Substitutions in a minibinder against a bacterial cupin protein

The starting design is a 64-residue minibinder with three helices, seated against a largely hydrophobic helix of a bacterial Cupin type-2 domain-containing protein. All structures and binding effects described here are inferred by computation, not observed in experiments.

Target sequence: MATSSSPRRMPTCRGAACAICVIAWLTAISTSTSMWCGRRYRNGCRRCSSNCPPCVRMPTMKTVTTTVKEGSPMTVESRIFSVAEYVQPSEGEPIRSVVLETRDSIIVVWHVHPGQEIAAHIHPHGQDTWTVLSGMADYFQGNGIVRALREGEIAVARPGQVHGARNTGTEPFVLVSVVASANAGFVLAER

Starting design: DQPMMNMARAFVQANIGQNLSPRTRRETREMIRLSRRILRRGGVSAEMQRFLQSIKQSFEDLLA

The two are predicted to dock like this:
Amino acid sequence: MATSSSPRRMPTCRGAACAICVIAWLTAISTSTSMWCGRRYRNGCRRCSSNCPPCVRMPTMKTVTTTVKEGSPMTVESRIFSVAEYVQPSEGEPIRSVVLETRDSIIVVWHVHPGQEIAAHIHPHGQDTWTVLSGMADYFQGNGIVRALREGEIAVARPGQVHGARNTGTEPFVLVSVVASANAGFVLAER
Amino acid sequence: DQPMMNMARAFVQANIGQNLSPRTRRETREMIRLSRRILRRGGVSAEMQRFLQSIKQSFEDLLA
Repeated sequence: MATSSSPRRMPTCRGAACAICVIAWLTAISTSTSMWCGRRYRNGCRRCSSNCPPCVRMPTMKTVTTTVKEGSPMTVESRIFSVAEYVQPSEGEPIRSVVLETRDSIIVVWHVHPGQEIAAHIHPHGQDTWTVLSGMADYFQGNGIVRALREGEIAVARPGQVHGARNTGTEPFVLVSVVASANAGFVLAER
Repeated sequence: DQPMMNMARAFVQANIGQNLSPRTRRETREMIRLSRRILRRGGVSAEMQRFLQSIKQSFEDLLA
């Protein structure tokens, strides 16, 4: 008897294809990892019941490793995080919403309203990998080079590479940033 | 991967000959961009490469 645990949070609609599930799958392939069938509550997949064809039970990006800090024996730290719980819209500057920081990496959610900007910067000693969950932006690459960065794309800034973004679209720009390692540093830069 | 390949094919079949909503057009463009990116990067099986080449063309035809 197959048990569908709570991870069936991304059912596809009524056996018909759901573009969001296909996009999530192609995104997972582009990162060299197994398929992830994410759902977004404001999208059609949120309204799909659990009667859609199942997303593959293969682990999404569940690689090894979350560090559990010693010193709180009654506390068990979660290894599964909901992006939605970390989205922090801001009327001023975008907020760098930290999901998890370990020695190996910092995981951040950004929410950027139309017209807002993540200022151009570098990480002198680390890589910043952005996975775009929704919206679009102009992605800064330094030396005046700007490239569109859209939902479902991944942008990588290697150590010393300038990166930042301005939301030039009409919808919120939401992304997950992973900075590796936590000692990457931060220096503001020109676009 | 076979169930997701079939889902992508079903998406194409469901949209052939239809007036696509702006959202569906945006989603189709995104799938084209992702397919192209994977094909440029490489590192996928020959079966996956053939599939992506074929399905990308089908997505493009939906937008034509």

Binder D1, M4, M5, M48 and F51 gather around target W25, with D1 making a hydrogen bond to it. On binder helix 1, M7 and A8 meet target V22, and F11 meets target A19. Helix 2 lays E27, E30, M31, L34 and I38 along a stretch that includes target I23, L26 and I29, while binder R41 hydrogen-bonds to the backbone of target S30. Every substitution below is in the binder, and each step is compared with the working design, the best one so far.

Step 1 is R33K, at a helix 2 position with no lasting target contact. The variant ties with the starting design in silico and is not kept. Lysine also stays clear of the target, so exchanging one positive side chain for another probably changes little.

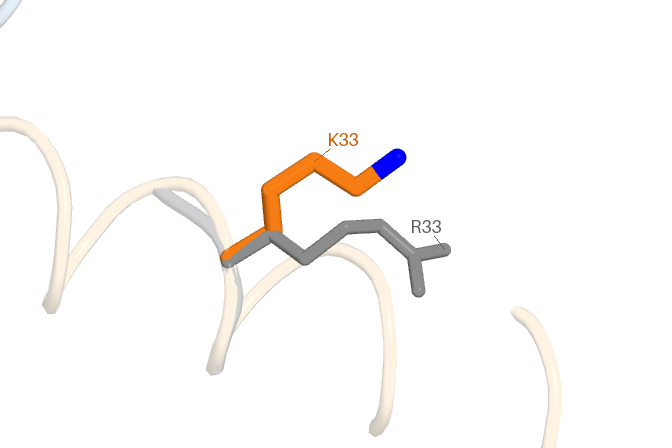
R33K is shown with the old side chain in gray and the new in orange; target residues, blue in close-ups, are too distant to appear here. Only one of the repeated predictions is pictured each time, with dashes for its possible hydrogen bonds; some don't hold up in repeat predictions, and the text doesn't count them.

Step 2 is M5L+R23T+M48R. Both methionines touch target W25, M48 also reaches target I29, and R23 grazes target I20. The combination underperforms in silico. It cannot be placed reliably on the target, so its contacts are unknown. A charge at position 48 may suit that hydrophobic patch poorly, though the other substitutions could contribute.

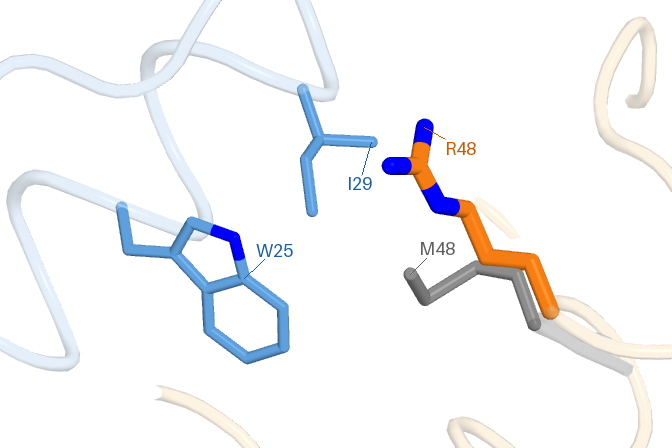
M48R is shown with target W25 and I29.

Step 3 tries M7W+F11L+E27V. M7 lies against target V22, F11 against target A19, and E27 against target A19 and I23. In silico, this variant underperforms the working design. No dependable binding arrangement emerges. Reshaping three contacting side chains may spoil the fit to the target helix, even though all the replacements are hydrophobic.

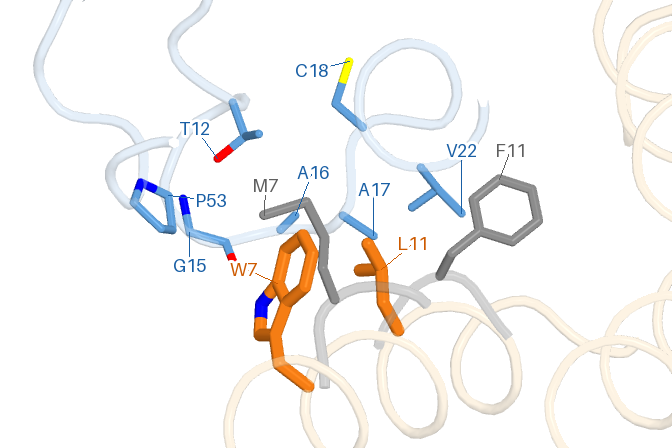
M7W and F11L are shown with target residues including A16, A17, C18 and V22.

Step 4 is R9Y+E30Q+E47D. Of the old residues, only E30 holds a steady contact, with target I23. The computed result is about level, and the working design stays. The binder shifts, but Q30 still meets target I23, D47 only brushes target H125, and Y9 finds no regular partner. Glutamine's similar shape probably lets it stand in for glutamate.

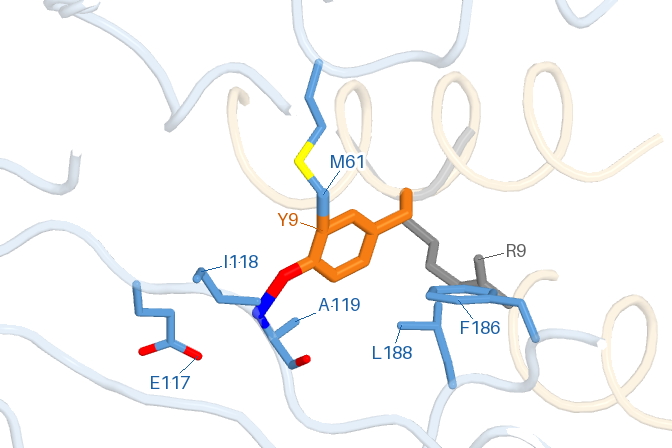
R9Y is shown with target M61, E117, I118, A119, F186 and L188.

Step 5 is P3E+M4V+R50A. M4, in helix 1, rests on target C21 and W25, while P3 and the helix 3 residue R50 have no persistent contacts. The variant outperforms the starting design in silico by a wide margin and becomes the working design.

The binder shifts and engages a second patch of the target. A50 sits against target F186 and L188, binder A46 gains target F186, and binder S45 gains target E93. Along the target helix, V4 touches target V22 and W25, binder R37 forms a hydrogen bond to target S30, and binder M7 loses target V22. E3 has no steady partner. Trading a long, charged arginine for alanine plausibly lets helix 3 approach the hydrophobic loop, but no single substitution can be credited.

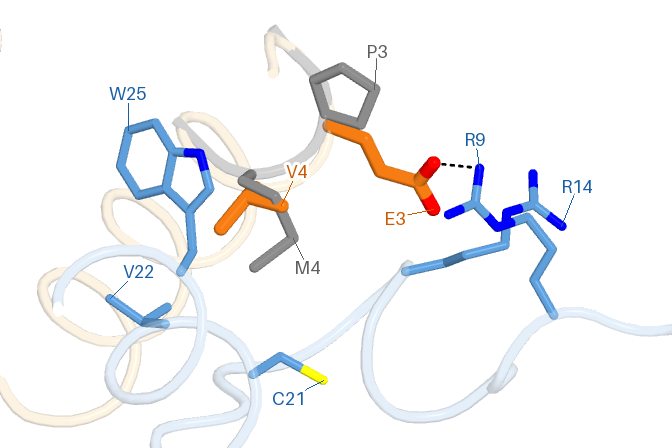
M4V and P3E are shown with target R9, R14, C21, V22 and W25.

Step 6 makes the single substitution Q49L in helix 3, where glutamine lies against target R96 and F186. It underperforms heavily in silico. Leucine keeps both neighbours and binder M31 gains target A19, but the bond from binder R37 to target S30 goes, as does the contact of binder E47 with target L188. A polar amide may suit the space beside an arginine better, although the local contacts do not explain so large a drop.

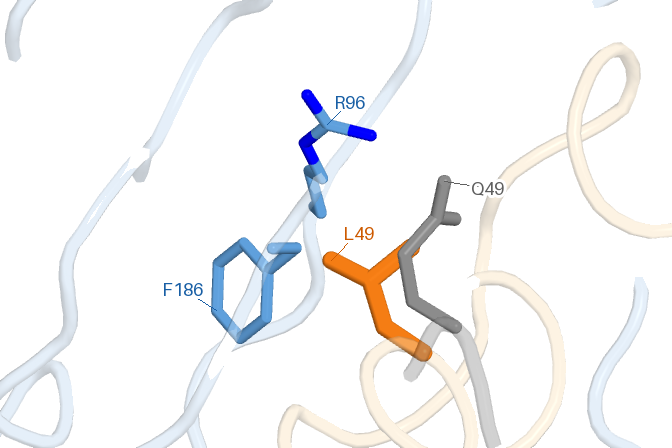
Q49L is shown with target R96 and F186.

Step 7 is M7A+A46S+A50S. M7 now touches target C21, both alanines touch target F186, and A50 also meets target L188. The variant greatly underperforms in silico, and its position on the target is uncertain. Hydroxyl groups may be unwelcome against the hydrophobic loop, and shortening residue 7 may remove useful packing.

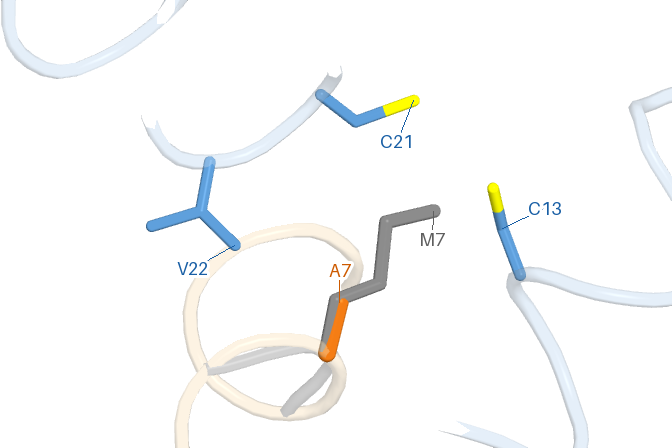
M7A is shown with target C13, C21 and V22.

Step 8 tries E3W+R41Q+V44N. E3 has no regular partner, R41 hydrogen-bonds to the backbone of target I29, and the loop residue V44 shares a backbone hydrogen bond with target R96. The variant is on a par with the working design in silico and is not carried forward. W3 gains no stable contact, Q41 bonds to the backbone of target S30, and N44 keeps the bond to target R96, while binder E47 loses target L188. The tolerance seems reasonable, since glutamine can also donate a hydrogen bond and main-chain pairing needs no particular side chain.

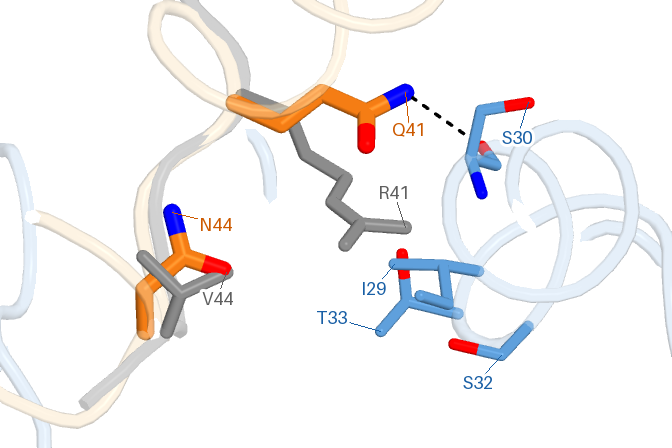
R41Q and V44N are shown with target I29, S30, S32 and T33.

Step 9, E3P+V4M+A50S, restores two starting residues and adds a serine. V4 touches target V22 and W25, A50 touches target F186 and L188, and E3 is free. In silico, the variant underperforms by a large margin. M4 returns to target C21 and W25, binder M7 gains target C18 and V22, P3 stays free, and S50 keeps alanine's neighbours. The cost could come from a polar group on a hydrophobic surface, from the changes to helix 1, or from both.

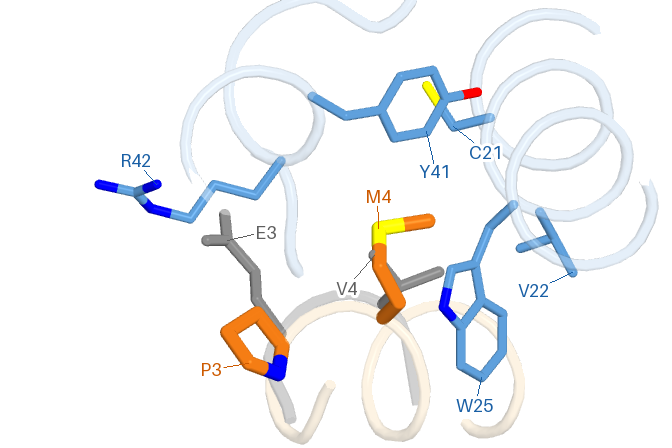
V4M and E3P are shown with target C21, V22, W25, Y41 and R42.

Step 10 is Q49R, replacing the glutamine beside target R96 and F186. It underperforms severely in silico. No trustworthy complex is predicted, but repulsion from target R96 is a plausible cause. Together with Q49L, this suggests a site that prefers a polar, uncharged side chain.

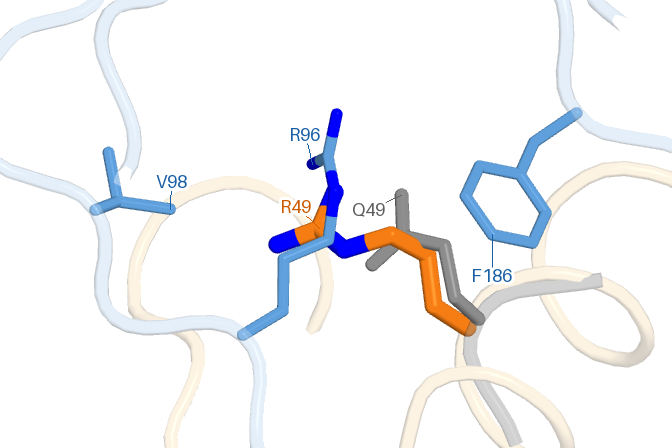
Q49R is shown with target R96, V98 and F186.

Step 11 is M7Y+A46S+M48F, whose old residues touch target C21, F186 and W25, respectively. The combination strongly underperforms in silico and has no reliable placement. The two rigid rings may crowd spaces that flexible methionine fits, or serine may weaken the loop contact. These effects cannot be separated here.

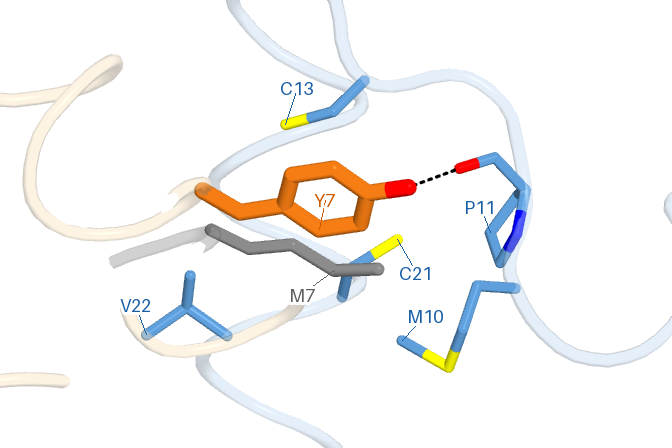
M7Y is shown with target M10, P11, C13, C21 and V22.

Step 12 tries A46L alone, at an alanine that rests on target F186. The variant underperforms sharply in silico. Leucine reaches target W110, I118 and A119 as well as F186, but binder S45 loses target E93 and binder E47 loses target L188. The larger side chain seems to gain its contacts at its neighbours' expense, perhaps by propping the start of helix 3 away from the surface.

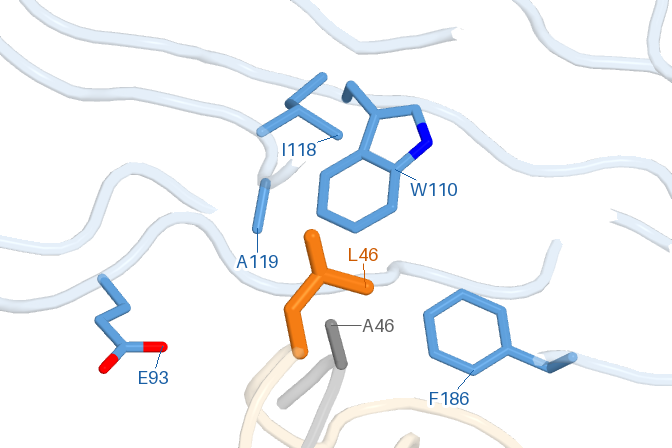
A46L is shown with target E93, W110, I118, A119 and F186.

Step 13 is V4M+A46S+A50S, changing the valine on target V22 and W25 and both alanines on target F186. In silico, it underperforms the working design by far. The binder shifts: S46 only skims target E93 and W110, S50 has no steady contact, binder E47 leaves target L188, and binder G43 and V44 lose their backbone bonds to target R96. Meanwhile M4 touches target C21, V22 and W25, and binder M7 and M48 gain target V22 and I29, respectively. Extra contact with the target helix apparently fails to make up for loosening the second patch.

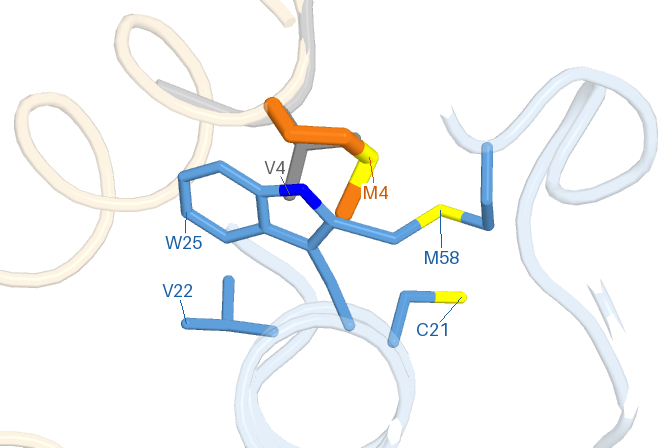
V4M is shown with target C21, V22, W25 and M58.

Step 14 is E47R in helix 3. The glutamate touches target L188 and lies near target E93. This variant outperforms in silico and becomes the working design. R47 keeps target L188, adds target A119, and forms a salt bridge with target E93. Turning a repulsion between like charges into an attraction likely explains the gain.

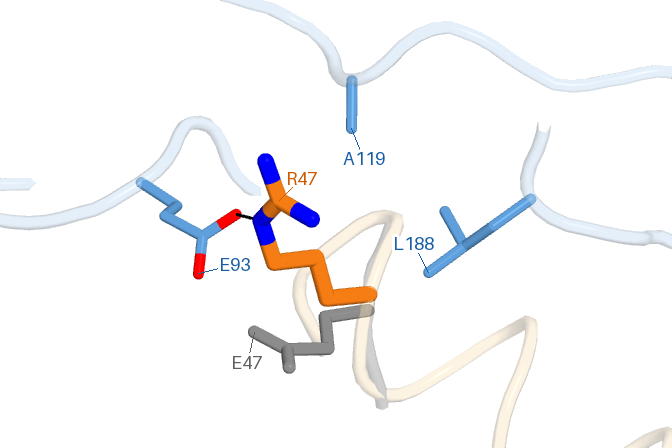
E47R is shown with target E93, A119 and L188.

Step 15 is L52M, at a helix 3 leucine in only glancing contact with target L26. It underperforms in silico and is dropped. Methionine lies against target W25 and L26, and binder R37 adds packing against target S30. These added contacts do not explain the result; leucine may simply support the binder's own core better.

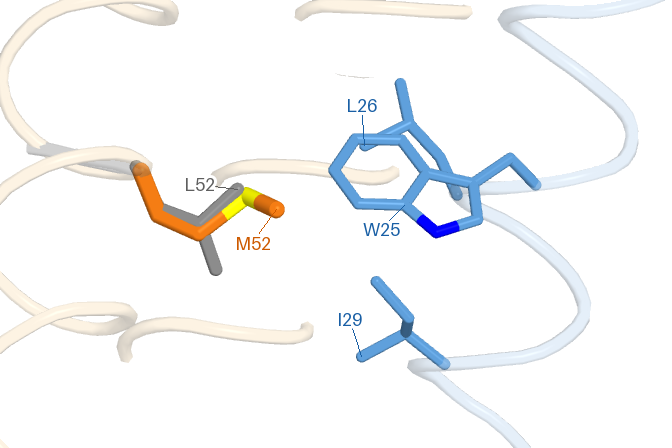
L52M is shown with target W25, L26 and I29.

The best design overall comes from step 14. It carries P3E+M4V+E47R+R50A, has a confidently predicted interface, and far outperforms the starting design in silico.

Final design: DQEVMNMARAFVQANIGQNLSPRTRRETREMIRLSRRILRRGGVSARMQAFLQSIKQSFEDLLA

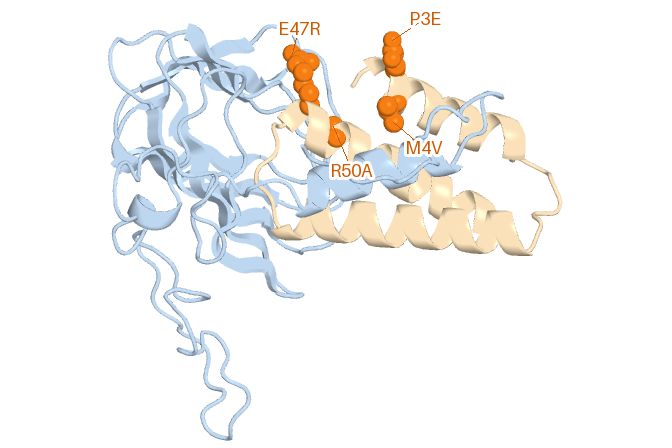
The final complex is shown with the target in pale blue, the binder in pale orange, and side chains that differ from the start as orange spheres.

The predictions favor a binder that holds two patches at once. On the target helix, V22, I23, W25, L26 and I29 are covered by hydrophobic binder residues V4, M5, A8, M31, L34, I38, M48 and F51, with hydrogen-bond donors at binder positions 37 and 41 near target S30. On the target loops, the favored arrangement pairs the backbone of binder G43 and V44 with target R96, sets alanines at binder 46 and 50 against target F186, keeps glutamine at binder 49, and offers arginine at binder 47 to target E93.

Single substitutions argue against leucine at binder 46, leucine or arginine at 49, glutamate at 47 and methionine at 52. Serine at binder 46 or 50, a return to methionine at 4, and replacements for M7 or M48 also look unfavorable, though they appear only in combinations. More contacts alone do not ensure better predicted binding, particularly when they come at the cost of the fit between helix 3 and the target loops.